The binder, a nanobody, covers a helical surface of rubrerythrin where phenylalanine, isoleucine and methionine side chains form a hydrophobic patch bordered by charged residues.

Target sequence: MIKKYSKLMIEEITSADNYINMACKMKSTDEETAENFFEMAKQELHHKDILDHALKNIIDECEDENKAEAMNVIYDFMKDIIADMEAPVLAKMKTFN

Starting binder: EVQLVESGGGLVQTGDSLRLSCAASGSTSSIYTMAWFRQAPGKQRELVARVNNDLSAVYADFAKVRFTISRDTAKQTVYLQMSSLRPEDTAVYYCAVVTRKDLYWGQGTQVTVSS

Predicted structure:
Amino acid sequence: MIKKYSKLMIEEITSADNYINMACKMKSTDEETAENFFEMAKQELHHKDILDHALKNIIDECEDENKAEAMNVIYDFMKDIIADMEAPVLAKMKTFN
Amino acid sequence: EVQLVESGGGLVQTGDSLRLSCAASGSTSSIYTMAWFRQAPGKQRELVARVNNDLSAVYADFAKVRFTISRDTAKQTVYLQMSSLRPEDTAVYYCAVVTRKDLYWGQGTQVTVSS
């Protein structure tokens, strides 16, 4: 469960990064397409937030203390990395505006 | 589709040093973070240290003084230099790699520290 959700969150951030890179490339030559890619990047980051919330709820609802602790170890590791991956995407989005 | 091969584990005595290596192969250009975890018998797997592409490192509290993580980006290899080893460091040490697509685990290398 934790591995599947972590993989999905990574995929959302990677997609958001691809879209913001396209938005920045297109801004001076096709502003409408650039804005569409910017919006797509925002949507992917929102999808990542939904997945994070769902995963946290799964861990919080787990009654097996050993299993919940094992999931939290991987969650904490992945959360830090996902935050580091997301930061440059957010910076590019800020620059786009 | 990253493959990980750990090496450098073994039996050592209290106070010894040991260097673990983990070589990554396959789709390695997408690697974002390389890390070491450990799991002692009957205990949960725990982070020892991680190093990102910018070579910044994060350590668990128990590792900050005695262990050093480093990365050779040309070889796509991560190292863990362990000093002043103690019996409580006895564990299977696992390499972990985060790419832009997935989290990958090595098979682990055993470190045993005798008193």

At the outset, the binder's Ala35, Phe37, Leu47, Arg50 and Val98 gather around target Phe77. Its CDR1 loop meets target Ile81, Asp84 and Met85, while CDR3 reaches from target Met78 across to Lys7, Thr14 and Asp17. Every complex described here is modeled, and every binding outcome is a prediction rather than a measurement. Each edit is made to the working design, the best binder up to that point.

## Design 1: R100W

Problem: Evaluate the effect of R100W, in CDR3, on the binder's affinity for the target.

Solution: Predicted affinity increases. The binder's Arg100 forms a salt bridge with target Asp17 and a backbone hydrogen bond to Thr14. Tryptophan gives up both and lies against target Met85, while binder Asp102 gains contact with target Lys3. Covering the methionine with a broad ring may be worth more than the polar links. R100W enters the working design.

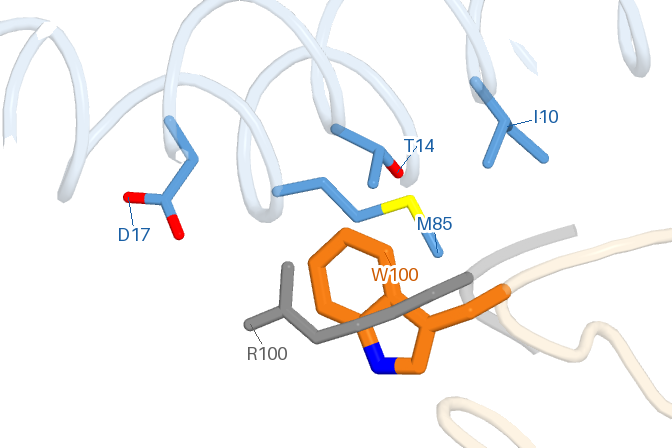
R100W, with the old side chain in gray, the new one in orange, and target Ile10, Thr14, Asp17 and Met85 in blue. Here and below, any dashes link polar atoms that lie close in one sampled model; the text goes by what most predictions agree on, which may be fewer bonds.

## Design 2: D102T

Problem: Is D102T, in CDR3, harmful or helpful?

Solution: Helpful, according to the prediction. Aspartate and threonine both rest against target Lys3, so the contacts do not explain the gain. Threonine may better suit the lysine's hydrocarbon stem while still offering a polar group. D102T is carried forward.

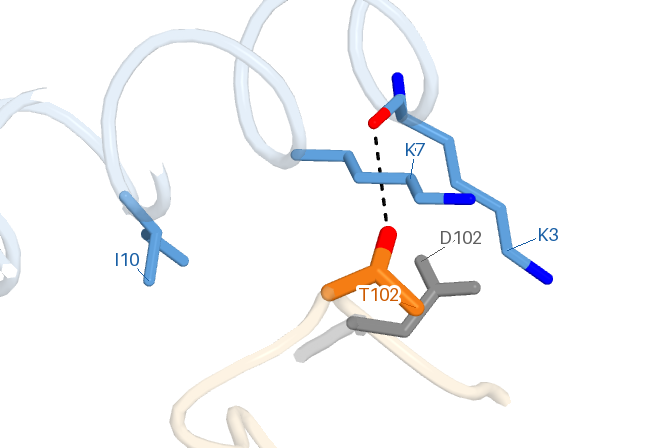
D102T beside target Lys3, Lys7 and Ile10.

## Design 3: Y32R

Problem: Hypothetically, would Y32R, in CDR1, make this nanobody worse at binding or better?

Solution: Far worse, the model predicts. The binder's Tyr32 spans target Ile81, Asp84 and Met85, whereas arginine keeps only Met85. A flexible, charged chain probably covers this largely nonpolar spot poorly, even with an aspartate nearby. Tyrosine stays.

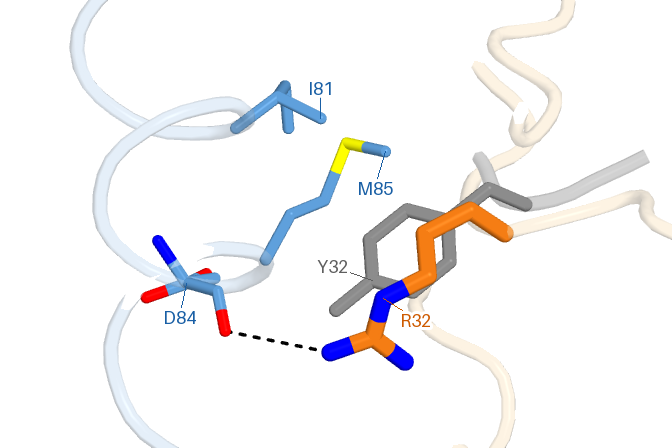
Y32R with target Ile81, Asp84 and Met85.

## Design 4: N52Y

Problem: Is binding lost with N52Y, in CDR2?

Solution: No, predicted binding is preserved at about the same level. Tyrosine keeps asparagine's hydrogen bond to target Asp84 and adds contact with Ile81, but binder Arg50 loses its salt bridge to that aspartate. The gain and loss may cancel. The working design keeps asparagine.

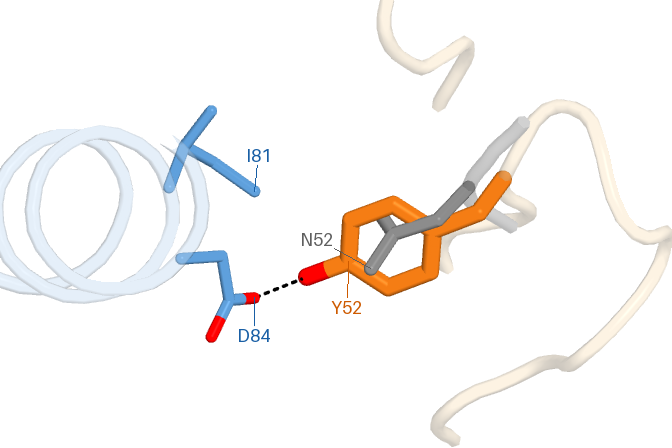
N52Y near target Ile81 and Asp84.

## Design 5: T102L

Problem: What does T102L, in CDR3, do to the binder's affinity?

Solution: It lowers the computed affinity. Threonine touches target Lys3, and leucine reaches both Lys3 and Lys7. The wider contact brings no benefit, perhaps because leucine has no hydroxyl to offer this polar edge of the site. The edit is dropped.

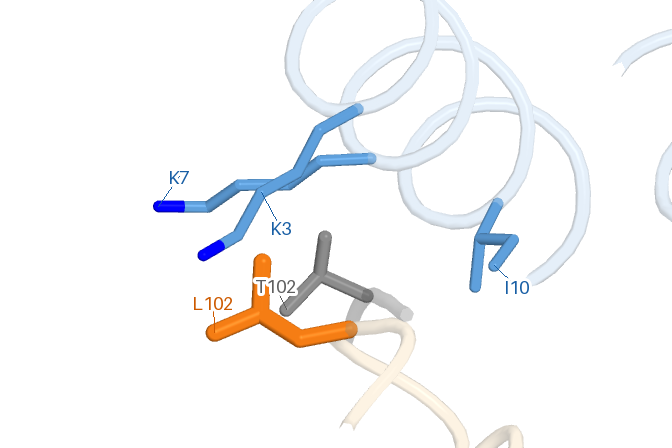
T102L alongside target Lys3, Lys7 and Ile10.

## Design 6: K101V

Problem: True or false: K101V, in CDR3, would boost the binder's affinity.

Solution: False; predicted affinity stays about level. The binder's Lys101 only grazes target Lys7 and Ile10, and valine brushes those two and Ser6 just as lightly. With so little contact, the choice between them seems to matter little. Lysine remains.

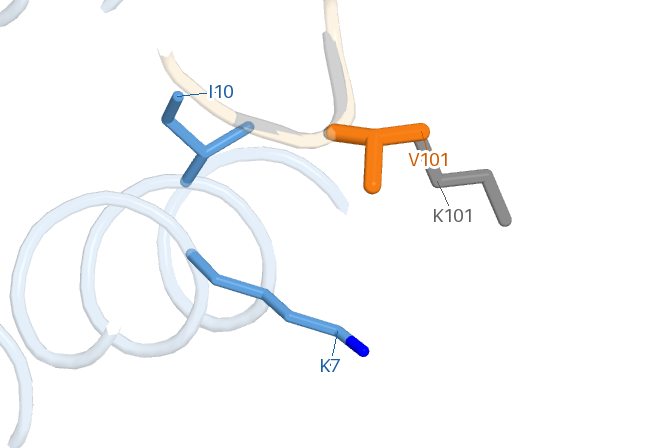
K101V with target Lys7 and Ile10.

## Design 7: A35Y

Problem: Evaluate the effect of A35Y, in CDR1, on affinity for the target.

Solution: Predicted affinity decreases sharply. The binder's Ala35 sits against target Phe77, and with tyrosine there the model cannot place the binder reliably. Several binder side chains already surround that phenylalanine, so there is plausibly room for a methyl group but not another ring. Alanine is kept.

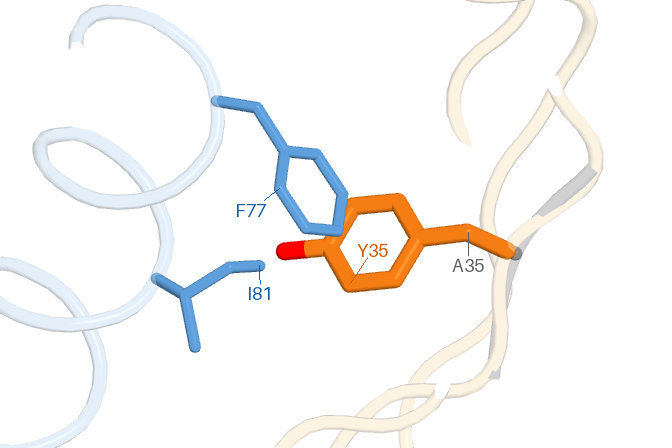
A35Y laid onto the earlier design's pose, with target Phe77 and Ile81.

## Design 8: W100R

Problem: Is W100R, which returns arginine to this CDR3 position, harmful or helpful?

Solution: Harmful, by the model's estimate. Tryptophan's packing against target Met85 gives way to glancing contact with Ile10 and Met85, and arginine does not recover its original links to target Thr14 and Asp17. This supports the idea that covering the methionine is useful. Tryptophan stays.

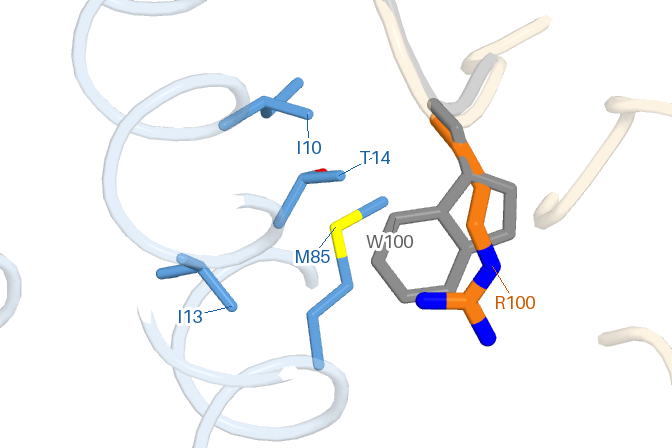
W100R near target Ile10, Ile13, Thr14 and Met85.

## Design 9: T33Q

Problem: Would T33Q, in CDR1, make the nanobody worse at binding or better?

Solution: Much worse, as computed. The binder's Thr33 nestles against target Ile81, while the glutamine variant has no trustworthy binding arrangement from which to read contacts. A longer, polar side chain may fit badly so close to the hydrophobic patch. The edit is discarded.

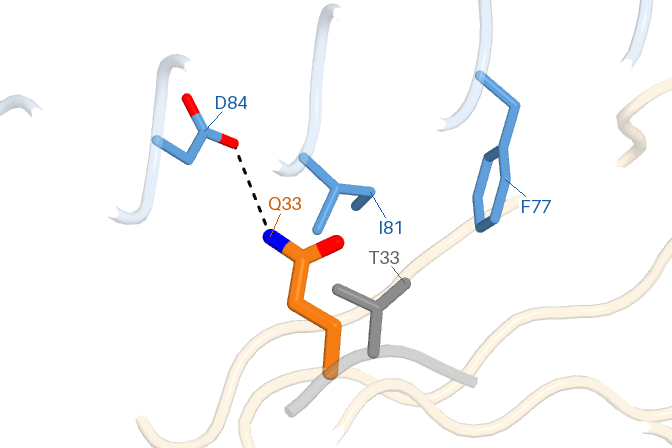
T33Q with target Phe77, Ile81 and Asp84.

## Design 10: Y32S

Problem: Is binding lost with Y32S, in CDR1?

Solution: Yes, predicted binding declines. Where tyrosine covers target Ile81, Asp84 and Met85, serine only skims Ile81 and Met85. Binder Arg50 also loses contact with target Ile81, as does binder Thr102 with target Lys3. Serine appears too small to stand in for the ring, and tyrosine remains.

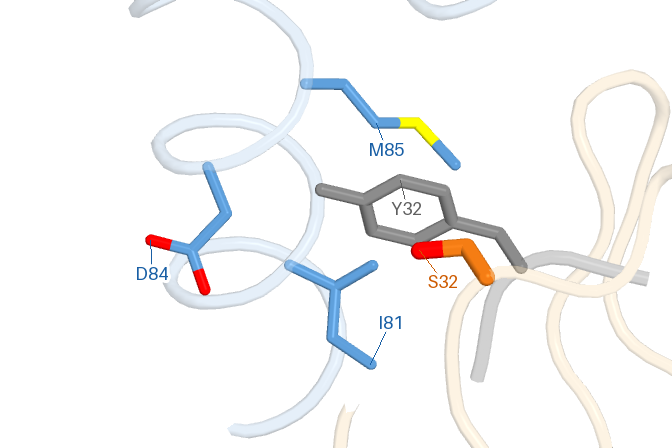
Y32S beside target Ile81, Asp84 and Met85.

## Design 11: L103K

Problem: What does L103K, in CDR3, do to affinity for the target?

Solution: It greatly lowers the expected affinity. The binder's Leu103 lies against target Met78, but with lysine the binder's placement becomes uncertain. A likely reason is the cost of drawing a charge out of water and into a nonpolar contact. Leucine is retained.

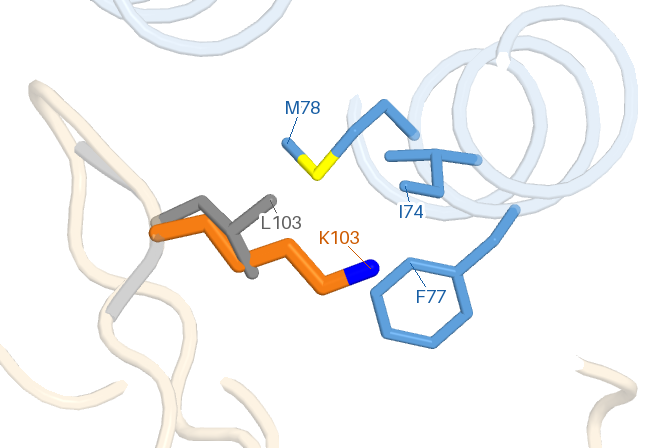
L103K laid onto the earlier design's pose, with target Ile74, Phe77 and Met78.

## Design 12: T33V

Problem: True or false: T33V, in CDR1, would boost the binder's affinity.

Solution: True, predicted affinity goes up. Both side chains touch target Ile81, but valine has a methyl in place of threonine's hydroxyl, which probably suits the isoleucine better without adding much bulk. The gain comes even though binder Tyr32 loses contact with target Asp84, and binder Arg50 loses both its contact with target Ile81 and its salt bridge to Asp84. T33V joins the working design.

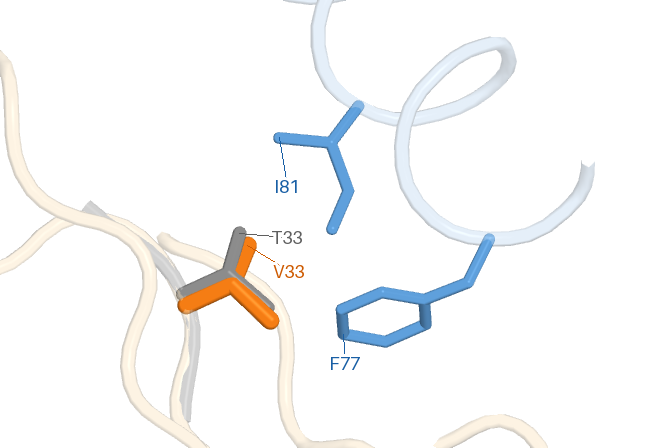
T33V next to target Phe77 and Ile81.

## Design 13: Y32W

Problem: Evaluate the effect of Y32W, in CDR1, on the binder's affinity.

Solution: Modeled affinity decreases. The binder's Tyr32 now rests on target Ile81 and Met85, and tryptophan holds only Met85. Binder Leu103 also loses a backbone hydrogen bond to target Lys3. Arginine, serine and tryptophan all weaken or lose the contact with target Ile81, suggesting that tyrosine's fit there matters more than aromatic character alone. The edit is set aside.

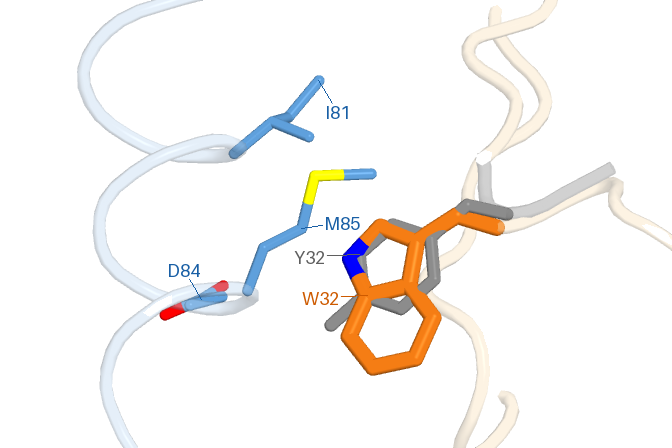
Y32W alongside target Ile81, Asp84 and Met85.

## Design 14: L103W

Problem: Is L103W, in CDR3, harmful or helpful?

Solution: Very harmful, according to the prediction. Tryptophan keeps leucine's contact with target Met78 and its backbone hydrogen bond to Lys3, and adds packing against target Lys3 and Ile74. However, binder Thr102 loses its hydrogen bond to the backbone of that lysine. The bulky ring may shift the loop, costing more than the added contacts repay. Leucine stays.

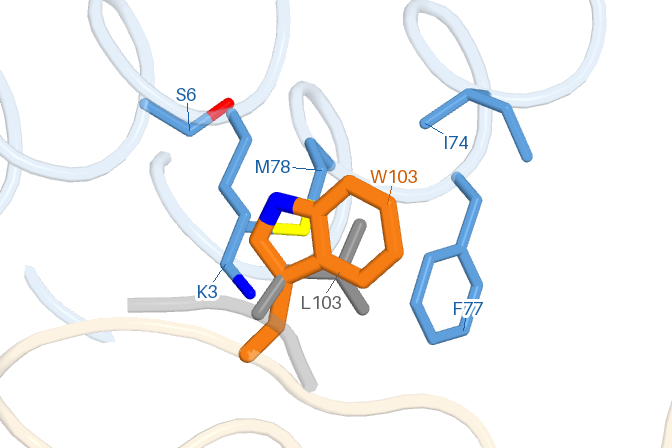
L103W among target Lys3, Ser6, Ile74, Phe77 and Met78.

## Design 15: T99V

Problem: Hypothetically, would T99V, in CDR3, make binding worse or better?

Solution: Far worse, the model predicts. The binder's Thr99 has only faint contact with target Ile10 and Met85, yet the valine variant yields no dependable model of the complex. The contacts do not explain this, though the hydroxyl might help hold the loop in shape. Threonine is kept.

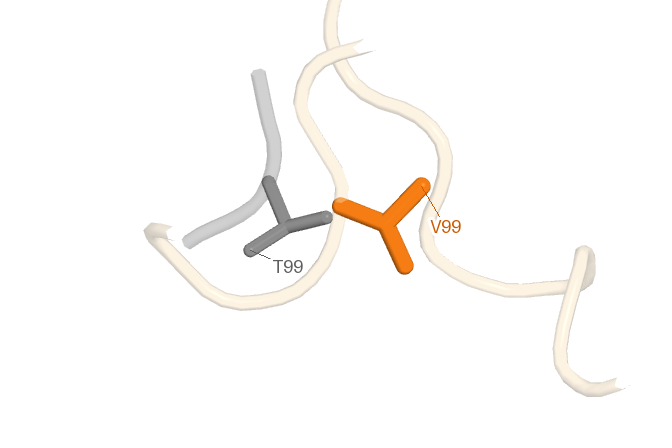
T99V, with no target residue close enough to be drawn.

## Design 16: A57P

Problem: Is binding lost with A57P, in CDR2?

Solution: No, it is predicted to hold about steady. Neither alanine nor proline makes consistent contact with the target, which may be why even a rigid proline is tolerated. The working design keeps alanine.

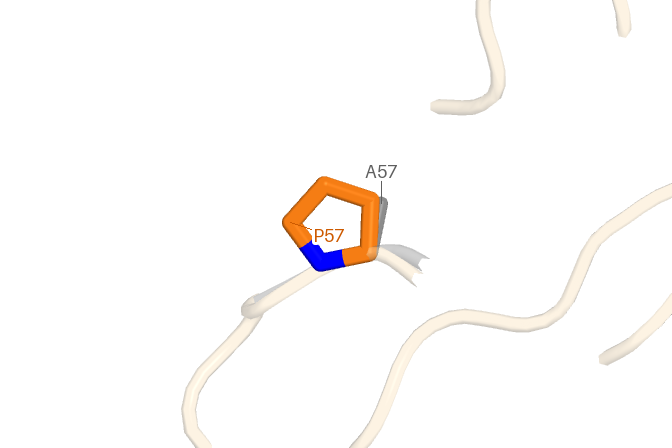
A57P, with no target residue near enough to appear.

## Design 17: T102V

Problem: What does T102V, in CDR3, do to the binder's affinity?

Solution: It lowers predicted affinity steeply. In the working design, binder Thr102 touches target Lys3 and Lys7 and forms a hydrogen bond to the Lys3 backbone. Valine retains only the packing against Lys3. Since the two side chains have nearly the same shape, the missing hydroxyl is the likely cause, consistent with aspartate and leucine also trailing threonine. The edit is dropped.

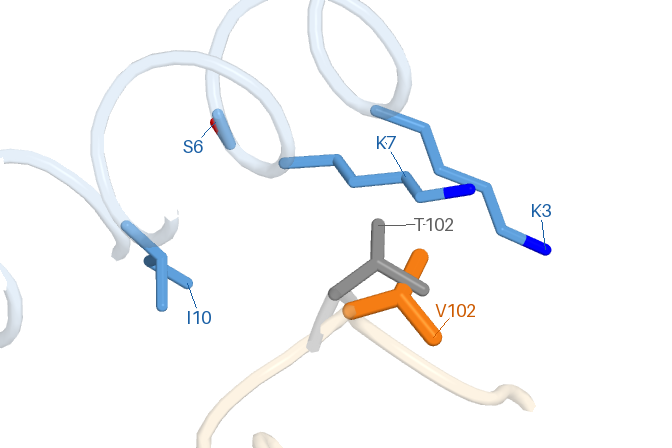
T102V beside target Lys3, Ser6, Lys7 and Ile10.

## The resulting binder

The best design carries R100W, D102T and T33V. It is predicted to bind far better than the starting nanobody, and its interface is modeled with confidence.

Final binder: EVQLVESGGGLVQTGDSLRLSCAASGSTSSIYVMAWFRQAPGKQRELVARVNNDLSAVYADFAKVRFTISRDTAKQTVYLQMSSLRPEDTAVYYCAVVTWKTLYWGQGTQVTVSS

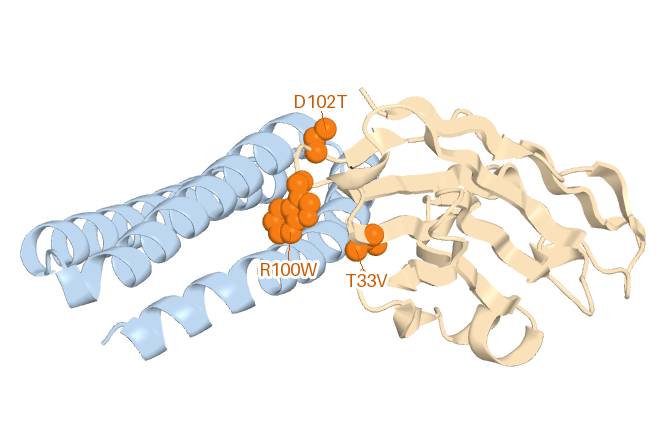
The whole final complex, with the target in pale blue, the binder in pale orange, and the side chains changed by T33V, R100W and D102T as orange spheres.

## What the target wants

The predictions favor closely fitted, largely nonpolar cover over target Phe77, Met78, Ile81 and Met85. On the binder, that means tyrosine at 32 to span the isoleucine and Met85, a compact hydrophobic valine at 33, a small alanine at 35, a broad tryptophan at 100 and a medium-sized leucine at 103. Binder Phe37, Leu47, Arg50 and Val98 complete the enclosure of target Phe77, binder Trp105 covers target Ile74, and binder Gln44 meets target Asn66, Glu69 and Ala70, although no edit tests these positions.

The predictions also favor two threonines in CDR3. Binder Thr102 bonds to the backbone of target Lys3, while binder Thr99 seems to matter for reasons its contacts do not reveal. Binder positions 52, 57 and 101 each tolerate the one substitution tried, and a salt bridge to target Asp84 or Asp17 appears dispensable.

The changes to avoid, on this modeled evidence, are large rings at binder positions 35 and 103, positive charge at 32, 100 or 103, a long polar chain at 33, a much smaller or larger residue than tyrosine at 32, and loss of the hydroxyl at 99 or 102.